Q: How does a binder grip a patch of mostly nonpolar side chains, spread over strands and their neighbouring loops, with few charges to pair with? The target is the plasmid partitioning protein ParA from Pseudomonas, and the binder is a 92-residue helical minibinder.

Target: MDTFLLSGGNVLVRLEPSAGTIFNRNIFAVSMAGEVLWQIDESSHGTQADKPFMSLYRDENDQVVVGCWNGVTYAVDVENGKIRVIQFDR

Starting binder: HLSKKERKKIKSTIDMFEKIVNKYEKIYKNKSFSSSGPGSPYYMRAIAAAAIAILSQAEKEAKGDKELEKKAKKLRKKAKKLKKLFEKIVNQ

The predicted pose of the binder on its target:
């Protein structure tokens, strides 16, 4: 389980999906007031139904990055939870 | 050694998360969950995980102020327990 403090005090949280469930939008932004600001966009790539995000980290360029089980790596817009592809895993 | 301004900020954060932790403890005890959105176990898991992170940071920043350290630590432990309880609900 990954928790990630942003410079403004908001927190990104990656939740491990429960066994036997599909929970692909498994990253949330939570404010300093304890409110969910956004839930991450689901990956649109690949044919798997079960494709949650398996990692959450800062890369060498200080981008917030998520790795998806479908093999795609995305940068995350910390203001709104929108994702853009930065790498296909091969 | 915290400044007066720093102490006030840390205490405000701790007090706000005390209210959040107590609210979610009540929701758990009353079994008043929603299937989606803010009252759902996944949202409450996320908020509990965030509370652990924020209270852990507040505990570190409060070093040297035993009152604030103790309160932040106590609330962090409550949030950790609540996170585990909400995880069990999702797994059922």
């Amino acid at each position: 389980m990954d928790t990630f403090l942003l410079s403004g005090g908001n927190v990104l949280v990656r939740l491990e999906p429960s066994a036997g469930t599909i929970f692909n939008r498994n990253i949330f932004a939570v404010s300093m007031a304890g409110e969910v600001l956004w839930q991450i966009d689901e990956s649109s790539h690949g044919t798997q139904a079960d494709k949650p995000f398996m990692s959450l980290y800062r890369d060498e360029n200080d981008q917030v990055v998520v790795g998806c089980w479908n093999g795609v790596t995305y940068a995350v817009d910390v203001e709104n939870g929108k994702i853009r592809v930065i790498q296909f895993d091969r | 050694h915290l400044s007066k301004k720093e102490r006030k900020k840390i205490k405000s954060t701790i007090d706000m998360f005390e209210k959040i932790v107590n609210k979610y403890e009540k929701i758990y005890k009353n079994k008043s969950f929603s299937s989606s959105g803010p009252g759902s176990p996944y949202y409450m898991r996320a908020i509990a995980a965030a509370a652990i992170a924020i209270l852990s940071q507040a505990e570190k920043e409060a070093k040297g102020d035993k009152e604030l350290e103790k309160k932040a630590k106590k609330l962090r432990k409550k949030a950790k327990k609540l996170k585990k309880l909400f995880e069990k609900i999702v797994n059922q």

A: Largely by matching its shape and shielding it from water. Binder helix 2 lies across the strands, while helices 1 and 3 reach the loops. All structures and outcomes here are computed predictions, not measurements, and real binding may differ. Each mutant is compared with the parent, the best design so far.

Q: What do Y43F and A46M do together in helix 2?

A: In the starting binder, Y43 touches target F28 and V36, and A46 also meets F28. The mutant is predicted to bind far worse. It has no reliable placement on the target, so contacts cannot show which edit is responsible.

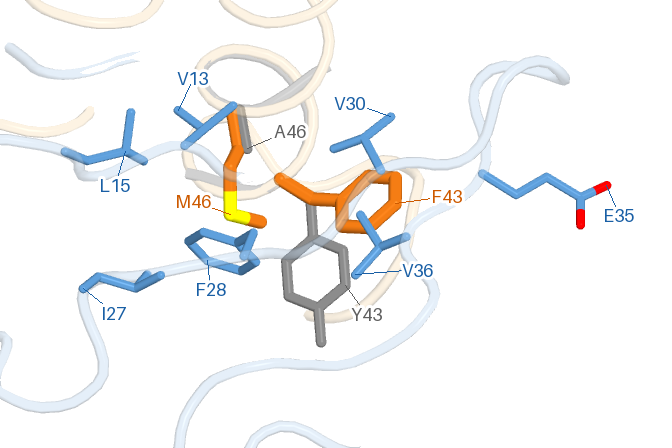
Y43F and A46M are overlaid on the parent's pose near target F28 and V36, with old side chains gray, new ones orange and target residues blue. These views use one predicted model apiece and draw its polar contacts as dashes; the description keeps to bonds found in a majority of the models.

Q: What about A46I with K83E?

A: A46 rests against target F28, and K83 in helix 3 only grazes target M1. This pair is predicted to bind better, and the mutant becomes the parent. I46 keeps the F28 contact and E83 settles against M1. Binder Y43 gains a hydrogen bond to the target's V36 backbone, while R45 loses one to its E16 backbone. Isoleucine may cover the nonpolar surface more fully, but either edit could account for the gain.

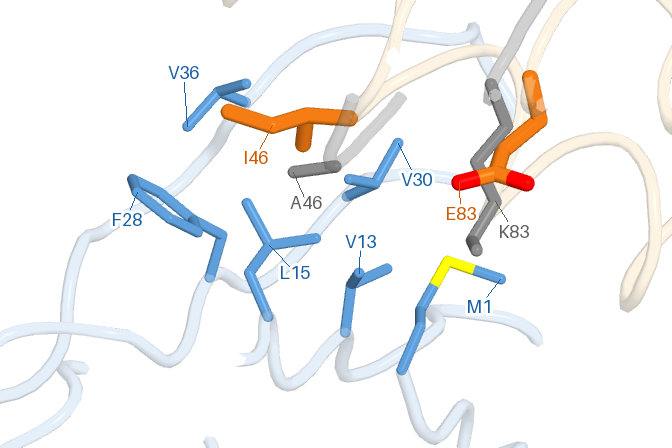
A46I and K83E are shown with target M1, V13, L15 and F28.

Q: And F17N with R76K?

A: F17 in helix 1 lies against target M32 and G34, while R76 in helix 3 has no consistent partner. The edits are predicted to be tolerated, with no gain, so the parent stays. N17 only brushes M32, suggesting that the aromatic ring is dispensable.

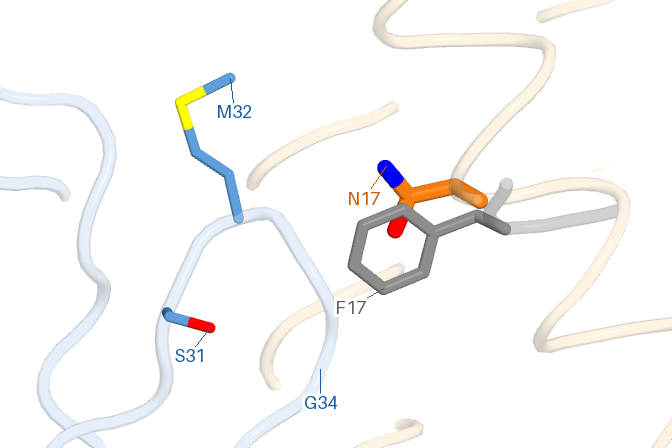
F17N is shown beside target S31, M32 and G34.

Q: How does this parent respond to Y43F with I46M?

A: Y43 touches target V36 and bonds to its backbone, and I46 meets target F28. Much worse binding is predicted, again without a dependable pose. Phenylalanine lacks tyrosine's hydroxyl and methionine is longer and more flexible than isoleucine, so either could matter.

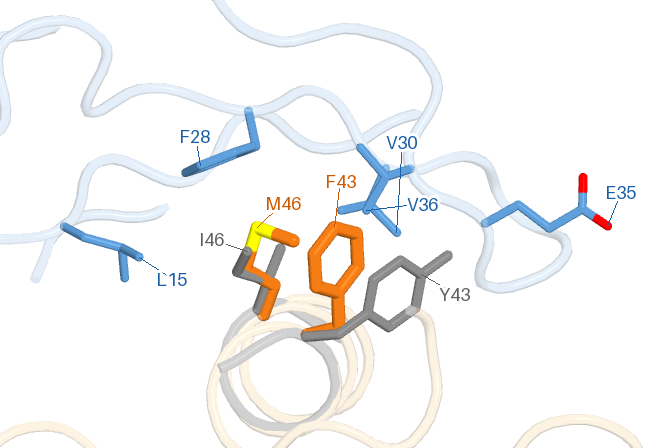
Y43F and I46M are overlaid on the parent's pose near target F28, E35 and V36.

Q: What happens with I54F and E83K?

A: I54 in helix 2 contacts target V11, and E83 contacts target M1. The combination is predicted to be severely damaging. No trustworthy complex emerges, so the effects of the bulkier ring and the reversed charge cannot be separated.

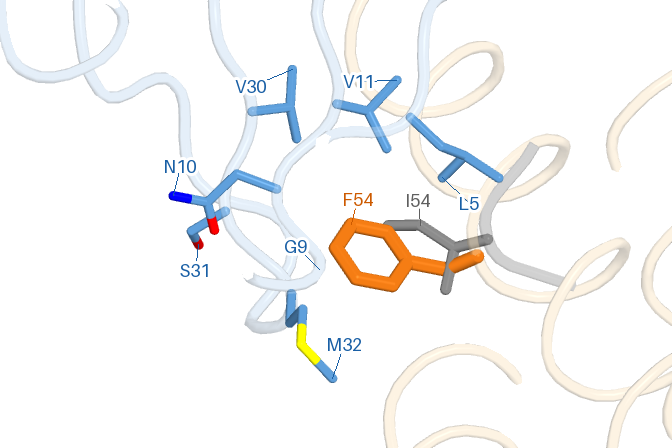
I54F is overlaid on the parent's pose near target V11 and M32.

Q: What about F17V with I47W?

A: F17 covers target M32 and G34, and I47 in helix 2 sits against target V30, G34 and E35. This mutant is predicted to bind far worse, and its placement is uncertain. Since an earlier mutant tolerates losing the F17 ring, crowding by tryptophan is the likelier cause.

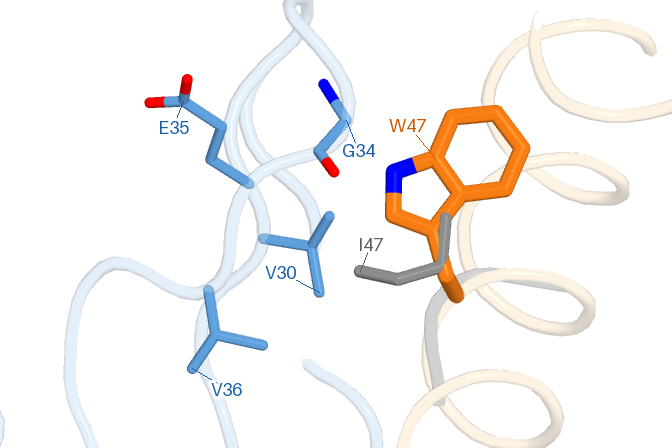
I47W is overlaid on the parent's pose near target V30, G34, E35 and V36.

Q: And I54F paired with R45E?

A: I54 touches target V11, and R45 in helix 2 leans on target L15. Predicted binding is about the same, and the parent stays. F54 reaches target N10, V11, S31 and M32, while E45 nearly loses L15, and binder I47 and A50 give up some contact. A ring can evidently fit at 54, which casts suspicion on E83K, or its combination with I54F, in the earlier pair.

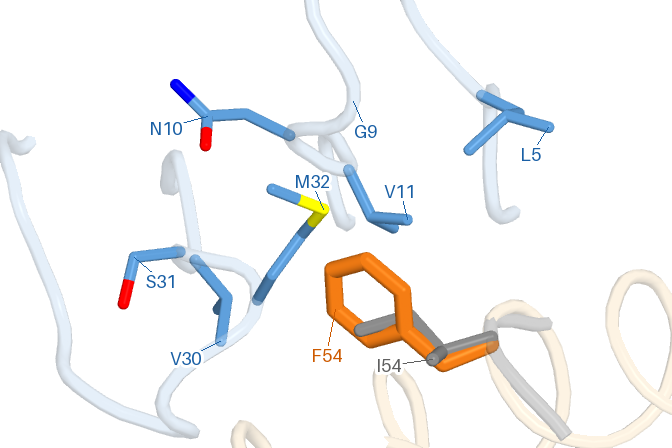
I54F is shown with target N10, V11, S31 and M32.

Q: What does I46K do alone?

A: I46 lies against target F28. The edit is predicted to be highly damaging, leaving no credible bound arrangement. Lysine would probably bury a charge among nonpolar side chains, with nothing to replace the water it sheds.

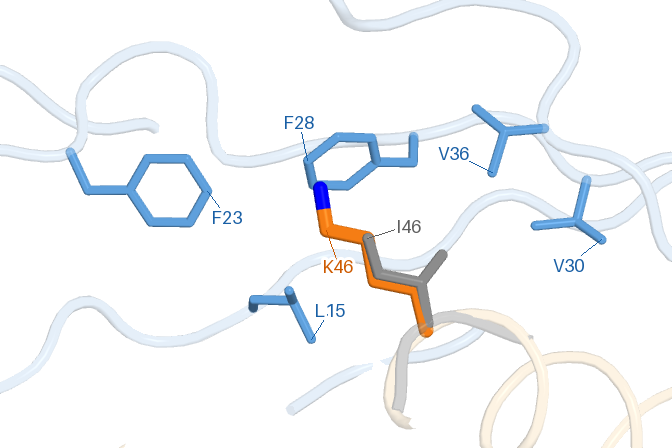
I46K is overlaid on the parent's pose near target L15, F28 and V36.

Q: And N91H?

A: N91, at the end of helix 3, hydrogen-bonds to target S18. Histidine is predicted to be tolerated but is not carried forward. H91 makes only glancing contact with S18, so that bond seems to contribute little.

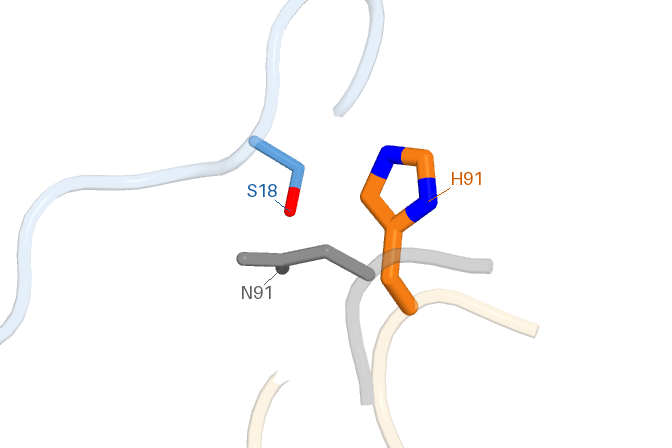
N91H is shown beside target S18.

Q: How does I47V fare?

A: I47 meets target V30, G34 and E35. Valine is predicted to be advantageous, and this mutant becomes the parent. V47 stays against G34. The contacts do not explain the gain, though a shorter side chain may sit more easily beside the loop, consistent with the tryptophan result.

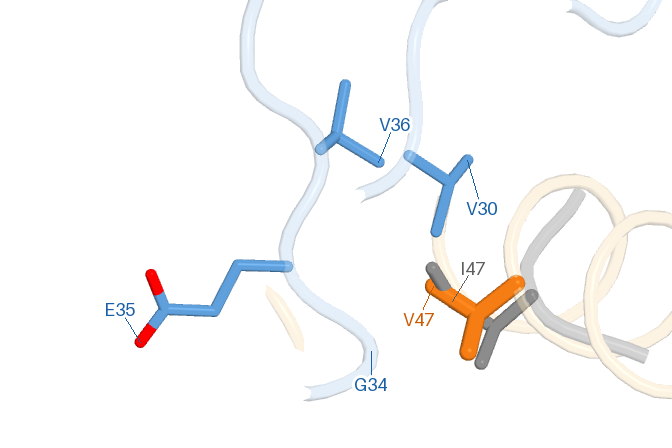
I47V is shown with target V30, G34, E35 and V36.

Q: What about F17Q with I46L?

A: F17 touches target M32 and G34, and I46 now touches target F28 and V36. The mutant is predicted to bind better, so both edits are carried forward. Q17 hydrogen-bonds to the M32 backbone, and L46 spans target V13, L15, F28 and V36. Binder M16, I20 and Y43 gain contacts, while R45 and N91 loosen theirs. Leucine's shape and glutamine's amide may both help, but neither is isolated.

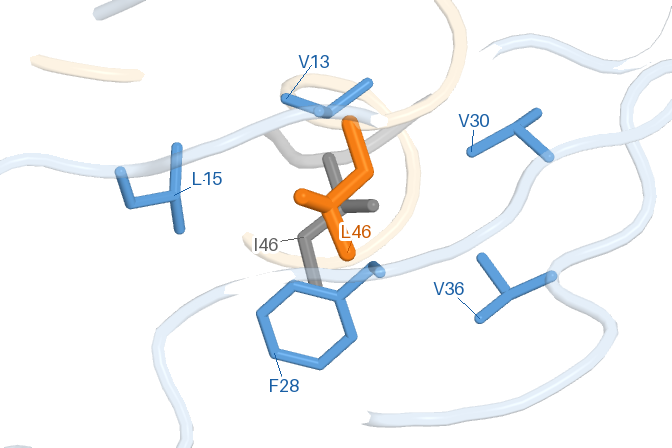
I46L is shown among target V13, L15, F28 and V36.

Q: What does Y43V do?

A: Y43 lies along target E35 and V36 and bonds to the V36 backbone. Predicted binding hardly changes, and the parent stays. V43 only skims V36, and binder L46 loses its contact there. The hydrogen bond appears dispensable in this parent, hinting that methionine at 46 is the greater problem in the Y43F pairs.

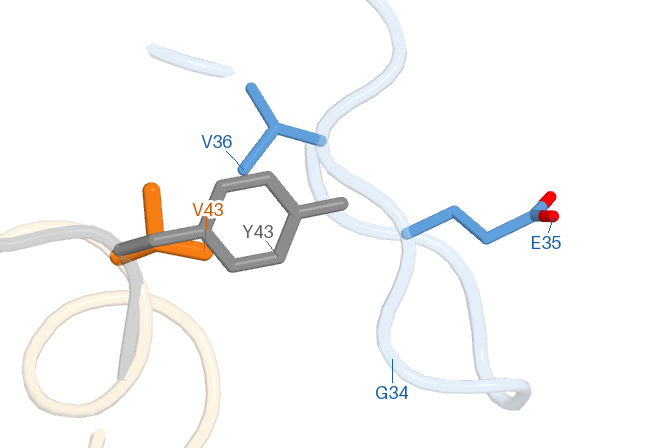
Y43V is shown beside target G34, E35 and V36.

Q: And I20L?

A: I20 in helix 1 rests on target A33. The swap is predicted to be tolerated, without displacing the parent. L20 reaches target G34 as well as A33, apparently for little benefit.

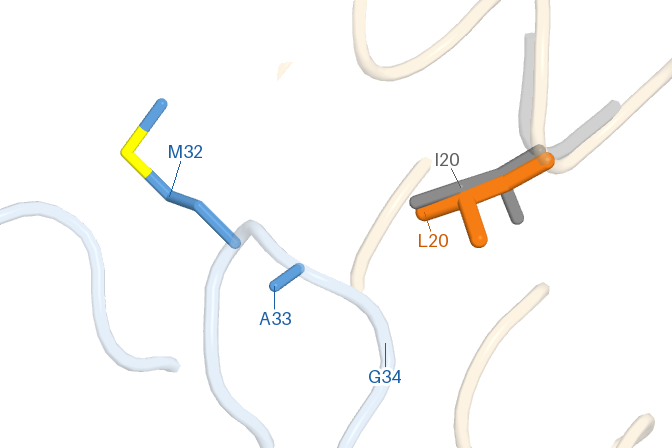
I20L is shown beside target M32, A33 and G34.

Q: What happens with L46F and N91Q?

A: L46 contacts target V13, L15, F28 and V36, while N91 scarcely reaches target S18. The pair is predicted to bind far worse. F46 trades V36 for target F23 and N26, Q91 rests against S18, and binder Y43 loses its backbone hydrogen bond and its contact with target E35. The rigid ring may disturb how helix 2 sits, although a role for N91Q cannot be excluded.

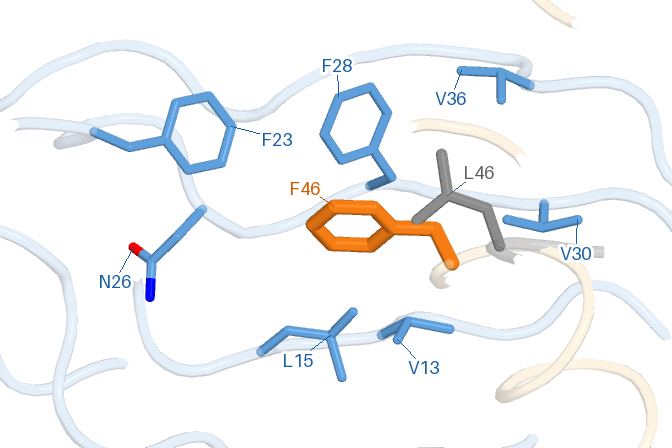
L46F is shown among target V13, L15, F23, N26 and F28.

Q: How about M16R?

A: M16 in helix 1 touches target M32. Arginine is predicted to bind about as well, so the parent is unchanged. R16 keeps that contact, perhaps through its carbon chain while its charge stays in water.

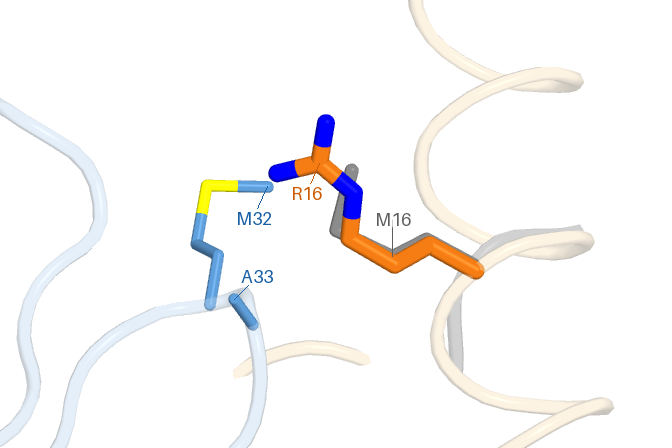
M16R is shown beside target M32 and A33.

Q: And M16I together with Y43V?

A: M16 meets target M32, and Y43 engages target E35 and V36. These edits are predicted to be tolerated, and neither is kept. I16 retains M32, while V43 and binder L46 draw away from V36, and N91 regains its bond to target S18. Both edited positions seem permissive.

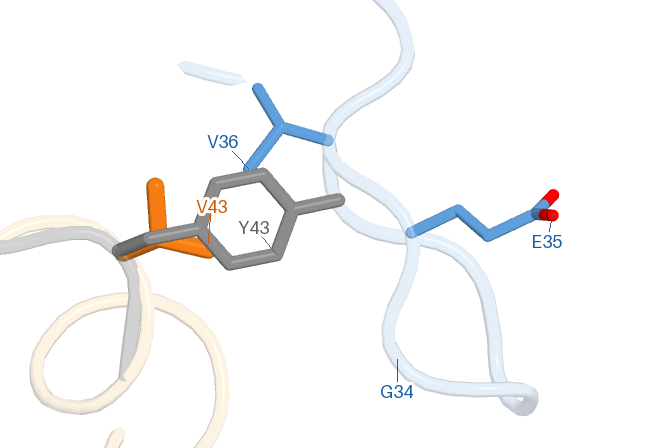
Y43V is shown with target G34, E35 and V36.

Q: What does A50Y do?

A: A50 in helix 2 sits against target V11 and V30. Tyrosine is predicted to be very damaging, and no convincing pose remains. The helix probably lies too close to the strands here to admit a large ring.

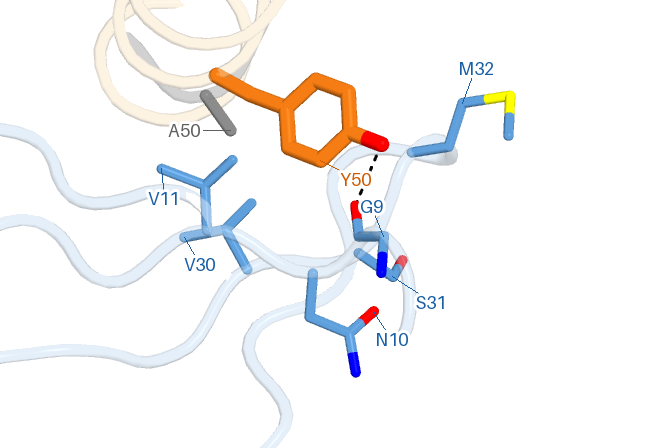
A50Y is overlaid on the parent's pose near target V11 and V30.

Q: And R45Y?

A: In this parent, R45 has only faint contact with target L15. The edit is predicted to be neutral and is not kept. Y45 leans on target M1 instead, which seems to add little.

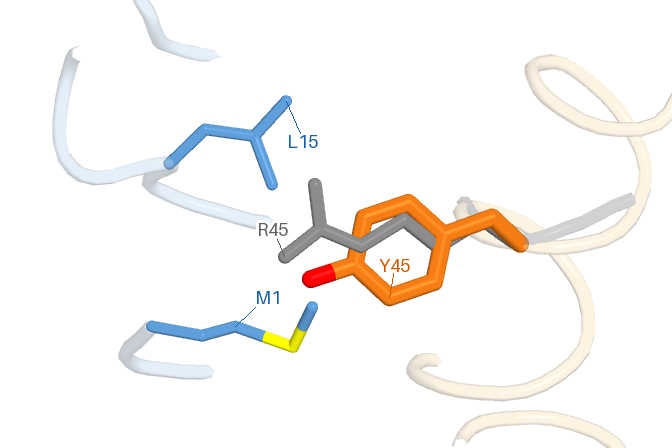
R45Y is shown with target M1 and L15.

Q: Which design comes out best overall?

A: The one carrying F17Q, A46L, I47V and K83E relative to the start. It is predicted to bind far better than the starting binder, with a confidently modelled interface.

Final binder: HLSKKERKKIKSTIDMQEKIVNKYEKIYKNKSFSSSGPGSPYYMRLVAAAAIAILSQAEKEAKGDKELEKKAKKLRKKAKKLEKLFEKIVNQ

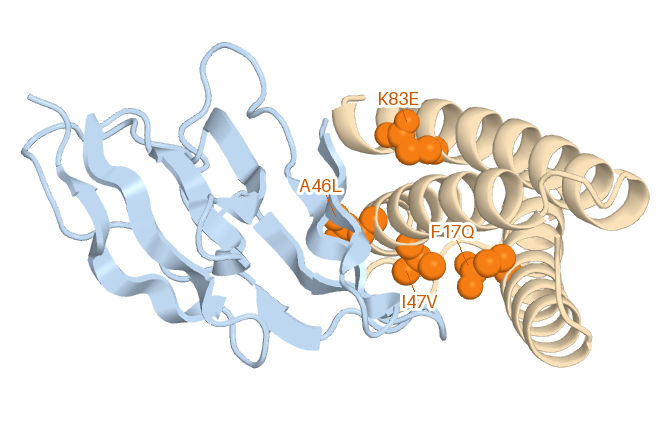
The final complex is shown with the target pale blue, the binder pale orange and side chains that differ from the start as orange spheres.

Q: What does this target want from a binder?

A: The predictions favor a closely fitted nonpolar face on helix 2. Binder L46 covers target V13, L15, F28 and V36, with a compact valine beside it at 47. Alanines at 49, 50 and 53 lie close to the strands, and I54 bridges target V11 and M32. Around this core, the favored design has Q17 bonding to the target's M32 backbone and E83 against target M1, though these, like L46, show their benefit only in paired edits.

Binder positions 16, 20, 43, 45 and 91 each accept some substitution with little predicted change. The predictions argue against lysine at 46 and tyrosine at 50 and, less certainly because the edits are paired, against methionine or phenylalanine at 46, tryptophan at 47 and a return to lysine at 83. At the centre of this site, they favor a nonpolar side chain that fits over one that is simply larger.